The target was a DUF1795 domain-containing protein from the Bacteroidota/Chlorobiota group, with the sequence: MLKKLFFIAIIPAIFSTSIFAQETFTNEAAKVSVTLPAGWIYENTEGGIVVHPSEGGFAVFLQVLSGDDLSASLAAADQELQANYTNLQWGEAVARDVNGMSAITVDGTADGILLTVGVIDCPAPNTTLMVGAWGAPDVIERYANDIMLILGSISPAQ

The starting design was a 93-residue minibinder: QKQWGEKASFLYELLGPPFMGLIMAKLKGENARKFHQLIRRGNGASPEEQKELLKEIEELVLKNIKSPKLRERIKKIFKKAFEKLEKKIKEQQ

Predicted complex (target, then binder):
């Protein structure tokens, strides 16, 4: 009797480790991490990652940059985007705190899509995280909770 | 725990974030899945294979973009990406 009950309790605990669990990605040099919801896809980039839903229509780019000057980093990002878009329009830049890290974010539009650019002061010295989000309005509305989870998970790593 | 930023996707290196972001925002459903499948096939492929994949990728993207101005810009960017791959092929010969 007791051996059978003990054996059954162990088996359910083993299966509690789901293959659908959220995944955390860390950049050791910048000392930051991000967490993706189950079912989101990632790809490595030079100095970063890009993440997106399997159905497309949205992407978040995370890029590690050298620098401590958030305003300069944001201005550089704007220059690159303006050189590549003809109808880019920005809203007001907003200073904010991202899990204890100083940041500046700005929202915009171009070519029928929504954009957000953020620059975050990383724990590592002379290091800035550039965050870029591109999406179709309907896809952003559909995945609003997942998008908030991803962006809210950007945190100092140990 | 997974690391990021060690090896770039071949297409990301060729096109850069502004255009990759635009393309990924415009592609949905089966077209988005095919786009990413082609990228993954090109990662670790030879420059010659990447060139063939790049042609398929350009065709897929242009099918989903109607604006004549934007289509022209996309073609120019892919032309530069093809030139980068052609240079790599020459350097290997």
């Amino acid at each position: 009797m007791l051996k059978k009950l003990f054996f059954i309790a162990i088996i359910p605990a083993i299966f509690s480790t789901s293959i659908f669990a959220q995944e955390t990605f860390t950049n050791e040099a910048a000392k930051v991490s991000v967490t993706l919801p189950a079912g989101w896809i990632y790809e490595n980039t030079e100095g970063g990652i890009v993440v997106h839903p399997s159905e497309g229509g949205f992407a978040v780019f995370l890029q590690v940059l050298s620098g401590d000057d958030l305003s300069a980093s944001l201005a550089a990002a704007d220059q690159e985007l303006q050189a590549n878009y003809t109808n880019l329009q920005w809203g007001e830049a907003v200073a904010r705190d991202v899990n204890g890290m100083s940041a500046i974010t700005v929202d915009g539009t171009a070519d029928g899509i929504l954009l957000t650019v953020g620059v975050i002061d990383c724990p590592a010295p002379n290091t800035t995280l550039m965050v870029g989000a591109w999406g179709a309005p309907d896809v952003i509305e559909r995945y609003a909770n997942d998008i908030m989870l991803i962006l809210g998970s950007i945190s100092p790593a140990q | 725990q997974k690391q990021w930023g060690e090896k770039a996707s071949f297409l990301y290196e060729l096109l850069g974030p502004p255009f990759m972001g635009l393309i990924m925002a415009k592609l949905k459903g089966e077209n988005a899945r095919k786009f990413h499948q082609l990228i993954r096939r090109g990662n670790g492929a030879s420059p010659e294979e990447q060139k063939e994949l790049l042609k398929e990728i350009e065709e897929l993207v242009l099918k989903n973009i109607k604006s004549p101005k934007l289509r022209e810009r996309i073609k120019k960017i892919f032309k530069k990406a093809f030139e980068k791959l052609e240079k790599k092929i020459k350097e290997q010969q």

The site spanned the target's strands, including F25, V50, F61 and W134, along with neighbouring loops and helices. The binder's N-terminal loop lay beside target residues 23–28, while its second helix crossed the strands. All structures and changes in binding described here were computed rather than measured. Each candidate carried substitutions in the binder and was compared with the running best, initially the starting design.

The first candidate combined A8->P and G21->A, and its predicted binding was far weaker. P8, in the N-terminal loop, kept alanine's contacts with target T45 and E46. In helix 2, G21 had only grazed target F61 and W134, whereas A21 pressed against them, possibly crowding the rings. Neither substitution was kept.

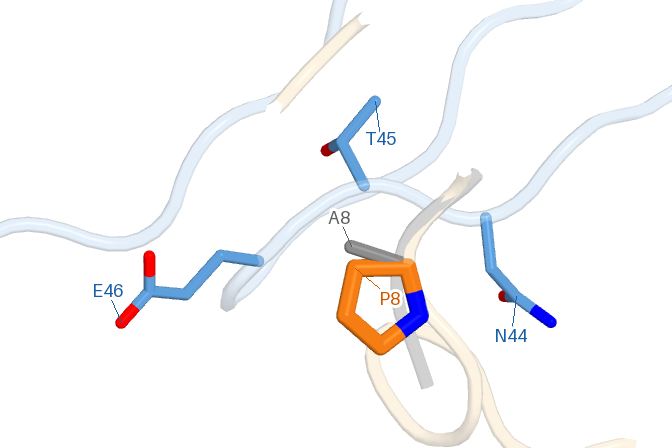
A8->P beside target N44, T45 and E46, with the old side chain in gray, the new in orange and target residues in blue. Each close-up shows one of several predicted models, with close polar atoms joined by dashes; the discussion ignores those that don't recur across predictions.

W4->Q with L27->Q greatly reduced modelled binding, and no reliable pose emerged. Binder W4 had nestled among target F25, V32, I49, L62 and L129, a hydrophobic pocket that polar glutamine would probably fill poorly. Binder L27, just after helix 2, had made a backbone hydrogen bond to target G57. The pair was rejected.

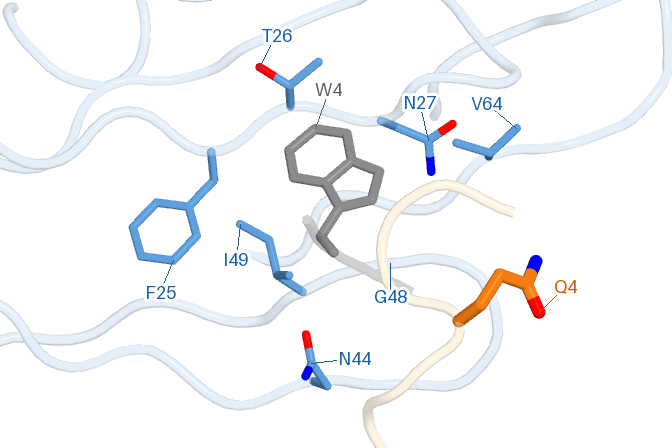
W4->Q laid onto the earlier design's pose, near target F25, T26, N27 and I49.

With Q1->S and Y12->H, predicted binding improved. S1 preserved glutamine's contacts with target T24 and T26. In helix 1, H12 retained tyrosine's packing on target T45 and F61, reached V50 and hydrogen-bonded to E43. The smaller, polar ring plausibly suited this border between acidic and hydrophobic surface, although its effect was not isolated. This became the running best.

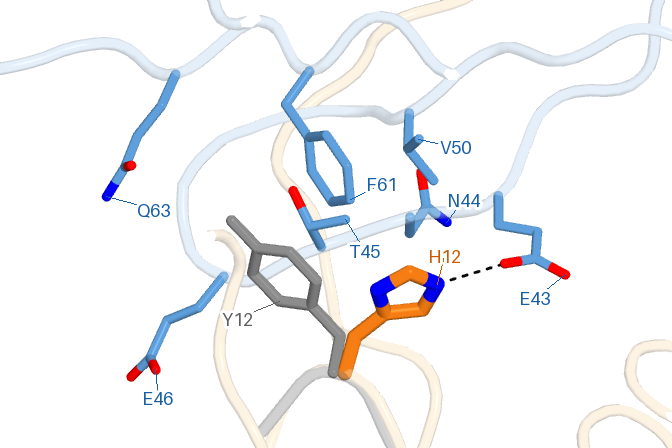
Y12->H among target E43, T45, V50 and F61.

Binding for the K2->H, L27->R candidate was predicted to be far weaker. Binder K2 had formed a salt bridge with target E23 and a hydrogen bond with Y42; histidine, shorter and mostly uncharged, made neither. Binder S1 also lost its bond to target T26, while R27 kept the backbone bond to target G57. Either substitution could have been responsible, and both were discarded.

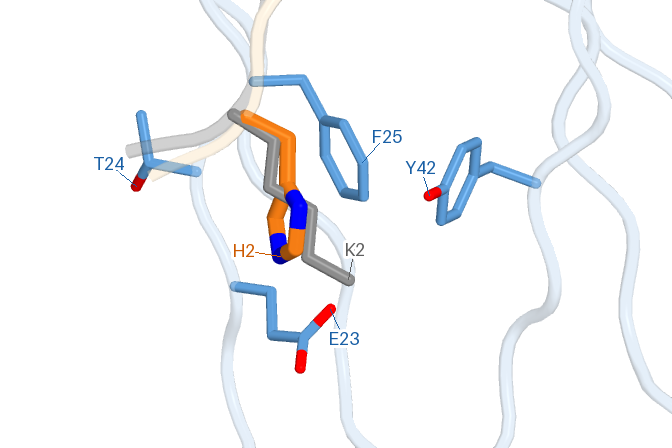
K2->H near target E23, T24, F25 and Y42.

A8->P together with P17->M strengthened computed binding, and both were carried forward. P8 again left its contacts unchanged. In helix 2, P17 had touched only target F61, whereas the longer, flexible methionine also reached M130 and W134, which probably buried more hydrophobic surface. The result also suggested that G21->A had been the liability in the first candidate.

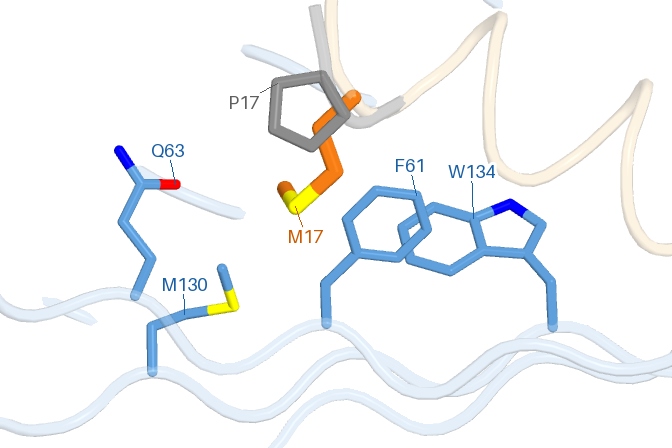
P17->M beside target F61, M130 and W134.

For M24->Q and A25->Q, modelled binding deteriorated sharply, leaving no dependable pose. In helix 2, M24 had rested on target V50, H52 and A59, and A25 on target I113, W134 and G135. Polar amides were probably ill suited to these largely nonpolar patches, and neither was retained.

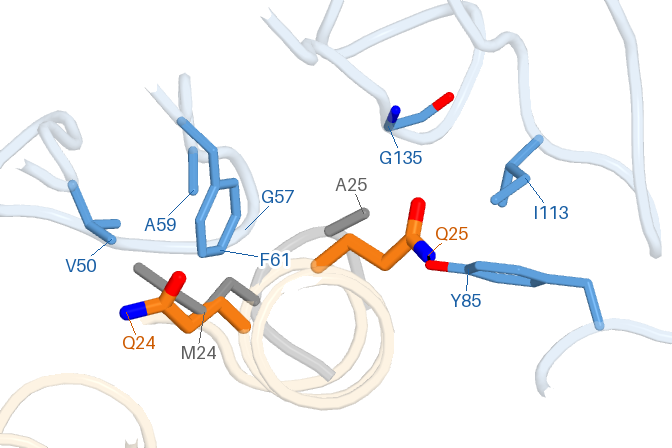
M24->Q and A25->Q near target V50, A59, I113 and G135.

The A25->L, R73->A candidate was also expected to bind far more weakly, and its placement was uncertain. Leucine and glutamine are both larger than alanine, so limited room at binder position 25 could explain both results. However, alanine at position 73, in helix 5, also removed arginine's hydrogen bonds to the backbone of target A83 and N84. The running best stood.

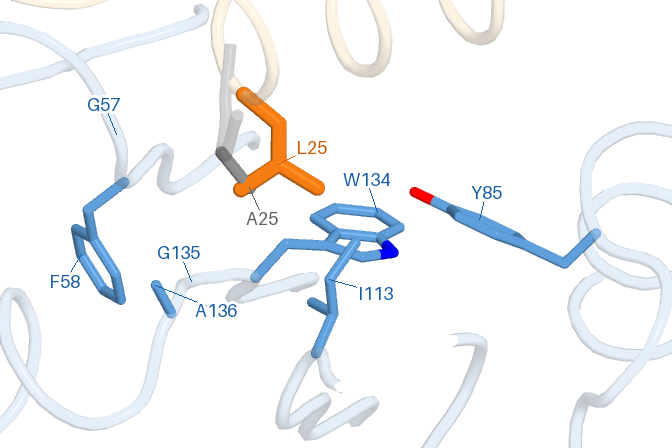
A25->L facing target I113, W134 and G135.

H36->S with L70->D left predicted binding essentially unchanged and was not adopted. In helix 3, serine gave up histidine's hydrogen bond to target E43 and most of its contact with H52. In helix 5, aspartate lost leucine's contact with target D111. These interactions appeared dispensable, though small gains elsewhere may have compensated.

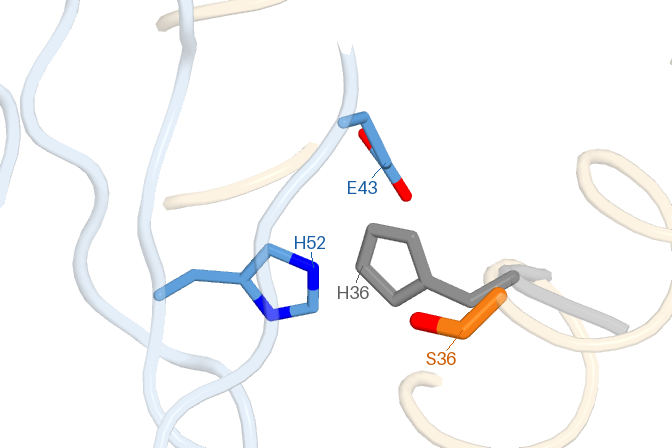
H36->S near target E43 and H52.

Q3->F and W4->G raised predicted binding. Binder Q3 had merely leaned on target E28, but F3 entered the pocket vacated by tryptophan, contacting target F25, I49, V64 and L129 and forming backbone hydrogen bonds with T26 and N27. G4 scarcely met the target, and binder S1 shifted to bond with target E23. The aromatic anchor had thus moved one position, perhaps helped by glycine's flexibility. The pair joined the running best.

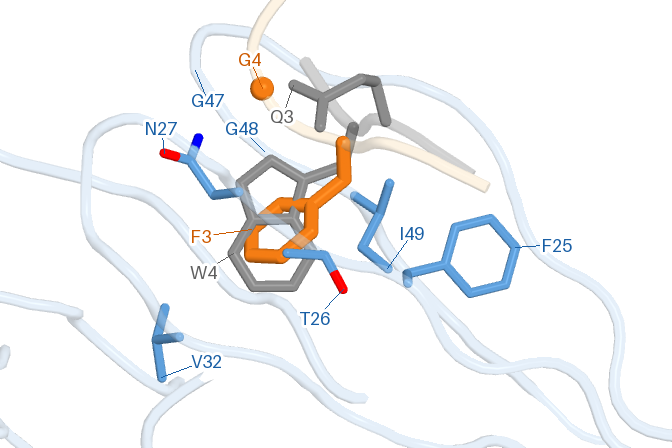
Q3->F and W4->G beside target F25, T26, N27 and I49.

Computed binding for K28->E with I77->K was comparable to the running best, which was retained. In the loop after helix 2, K28 had formed a salt bridge with target D138. Glutamate sat near that like charge but paired with target R142, apparently an even exchange. K77, in helix 5, only brushed target N84, where isoleucine had made no lasting contact.

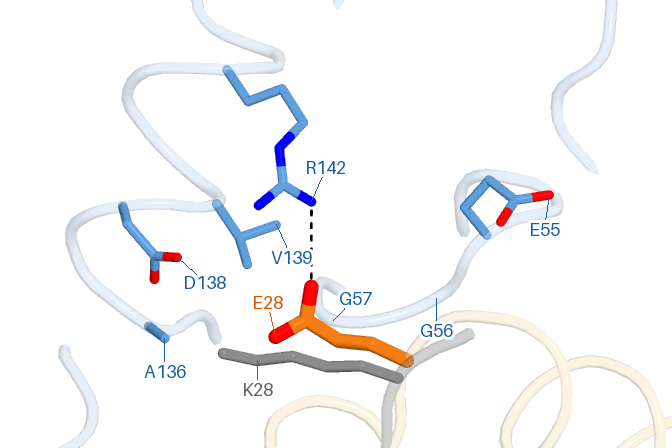
K28->E near target D138, V139 and R142.

Modelled binding declined with M24->Y and K26->H, both in helix 2. Y24 kept methionine's contacts and added target F61, though its rigid ring may have fitted less comfortably. H26 still touched target I113 but lost lysine's hydrogen bond to the backbone of D111. Neither was carried forward.

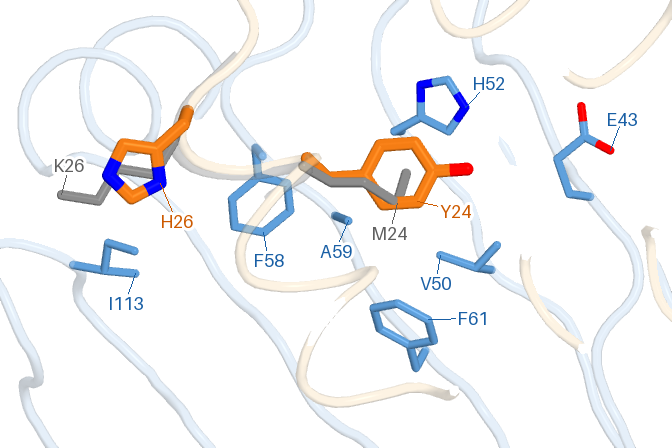
M24->Y and K26->H among target V50, H52, F61 and I113.

The L27->E, L70->I candidate showed a large predicted loss and was set aside. E27 kept the backbone bond to target G57, but binder R33 lost its salt bridge with target E55, and binder H36 its bond to target E43. I70 lost contact with target D111, as aspartate had without apparent cost, which pointed to position 27. Every polar replacement there had accompanied a large loss, so leucine may have supported the binder's own fold; its target contacts offered no explanation.

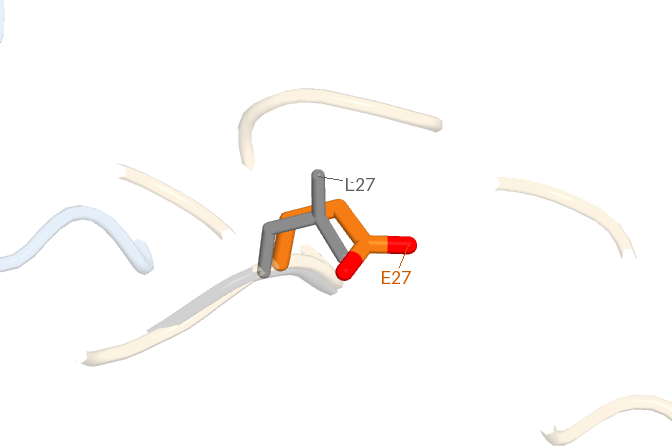
L27->E, with no target residue close enough to be drawn.

With P68->E and K69->E, expected binding stayed about level. Neither original residue, in helix 5, had consistently touched the target, nor did E68. E69 gained a hydrogen bond to target T86 but approached the acidic D111, effects that may have cancelled. The running best remained.

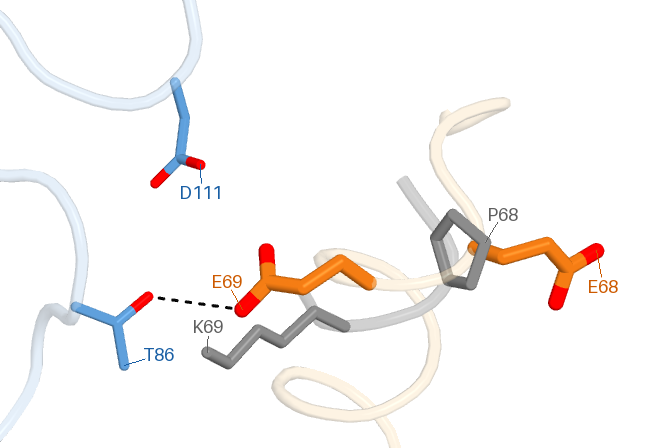
K69->E and P68->E near target T86 and D111.

F19->I with K26->H likewise made little difference to modelled binding and was not kept. In helix 2, I19 contacted target N84 as phenylalanine had, and H26 again lost target D111. This tolerance suggested that M24->Y had caused the earlier decline.

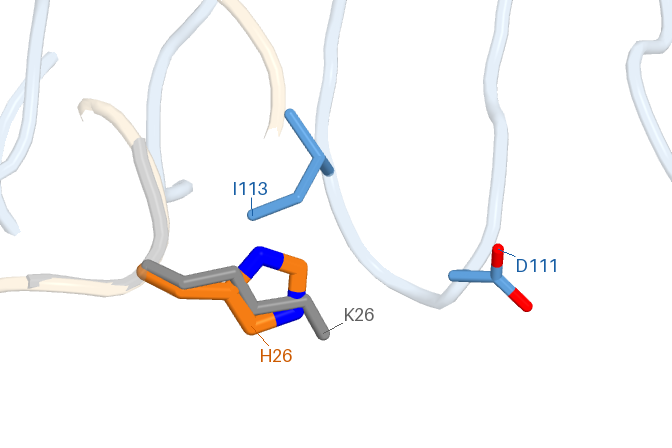
K26->H beside target D111 and I113.

Predicted binding for K28->E with E59->K was level with the running best, and neither was adopted. E28 again exchanged a salt bridge with target D138 for one with R142, while binder position 59, in helix 4, made no persistent target contact with either charge.

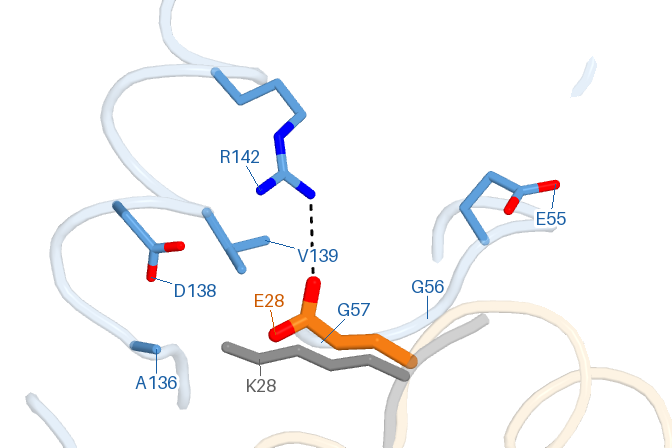
K28->E alongside target D138, V139 and R142.

The best design overall carried Q1->S, Q3->F, W4->G, A8->P, Y12->H and P17->M. It had a confidently modelled interface and was predicted to bind far better than the starting design.

Its sequence was: SKFGGEKPSFLHELLGMPFMGLIMAKLKGENARKFHQLIRRGNGASPEEQKELLKEIEELVLKNIKSPKLRERIKKIFKKAFEKLEKKIKEQQ

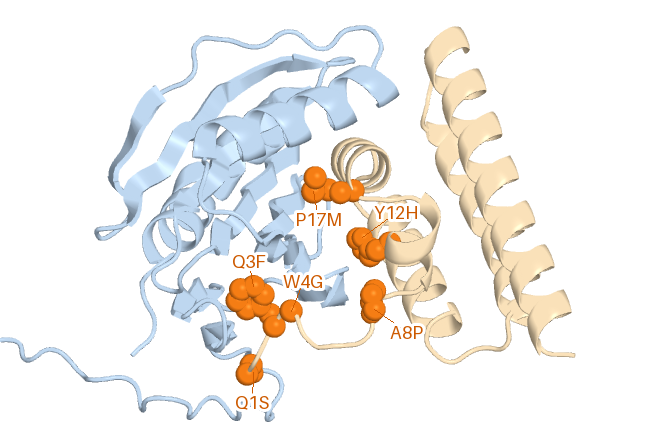
The final complex, with the target in pale blue, the binder in pale orange and side chains that differ from the start as orange spheres.

Taken together, the predictions favored an aromatic anchor, best supplied by binder F3 followed by glycine, in the pocket around target F25, I49 and L129, with backbone bonds to target T26 and N27. They also favored a polar ring at binder position 12 beside target E43, and flexible hydrophobic methionines at 17 and 24 across the target's strands. Binder G21 and A25 appeared best left small, and L27 hydrophobic. Binder K2, finally paired with target E28, and R73 seemed worth keeping, whereas positions 19, 26, 28, 36 and 68–70 tolerated change. Although every substitution was tested in a pair, the predictions argued against a polar anchor, added bulk at 21 or 25, glutamine or tyrosine at 24, and polar or charged side chains at 27.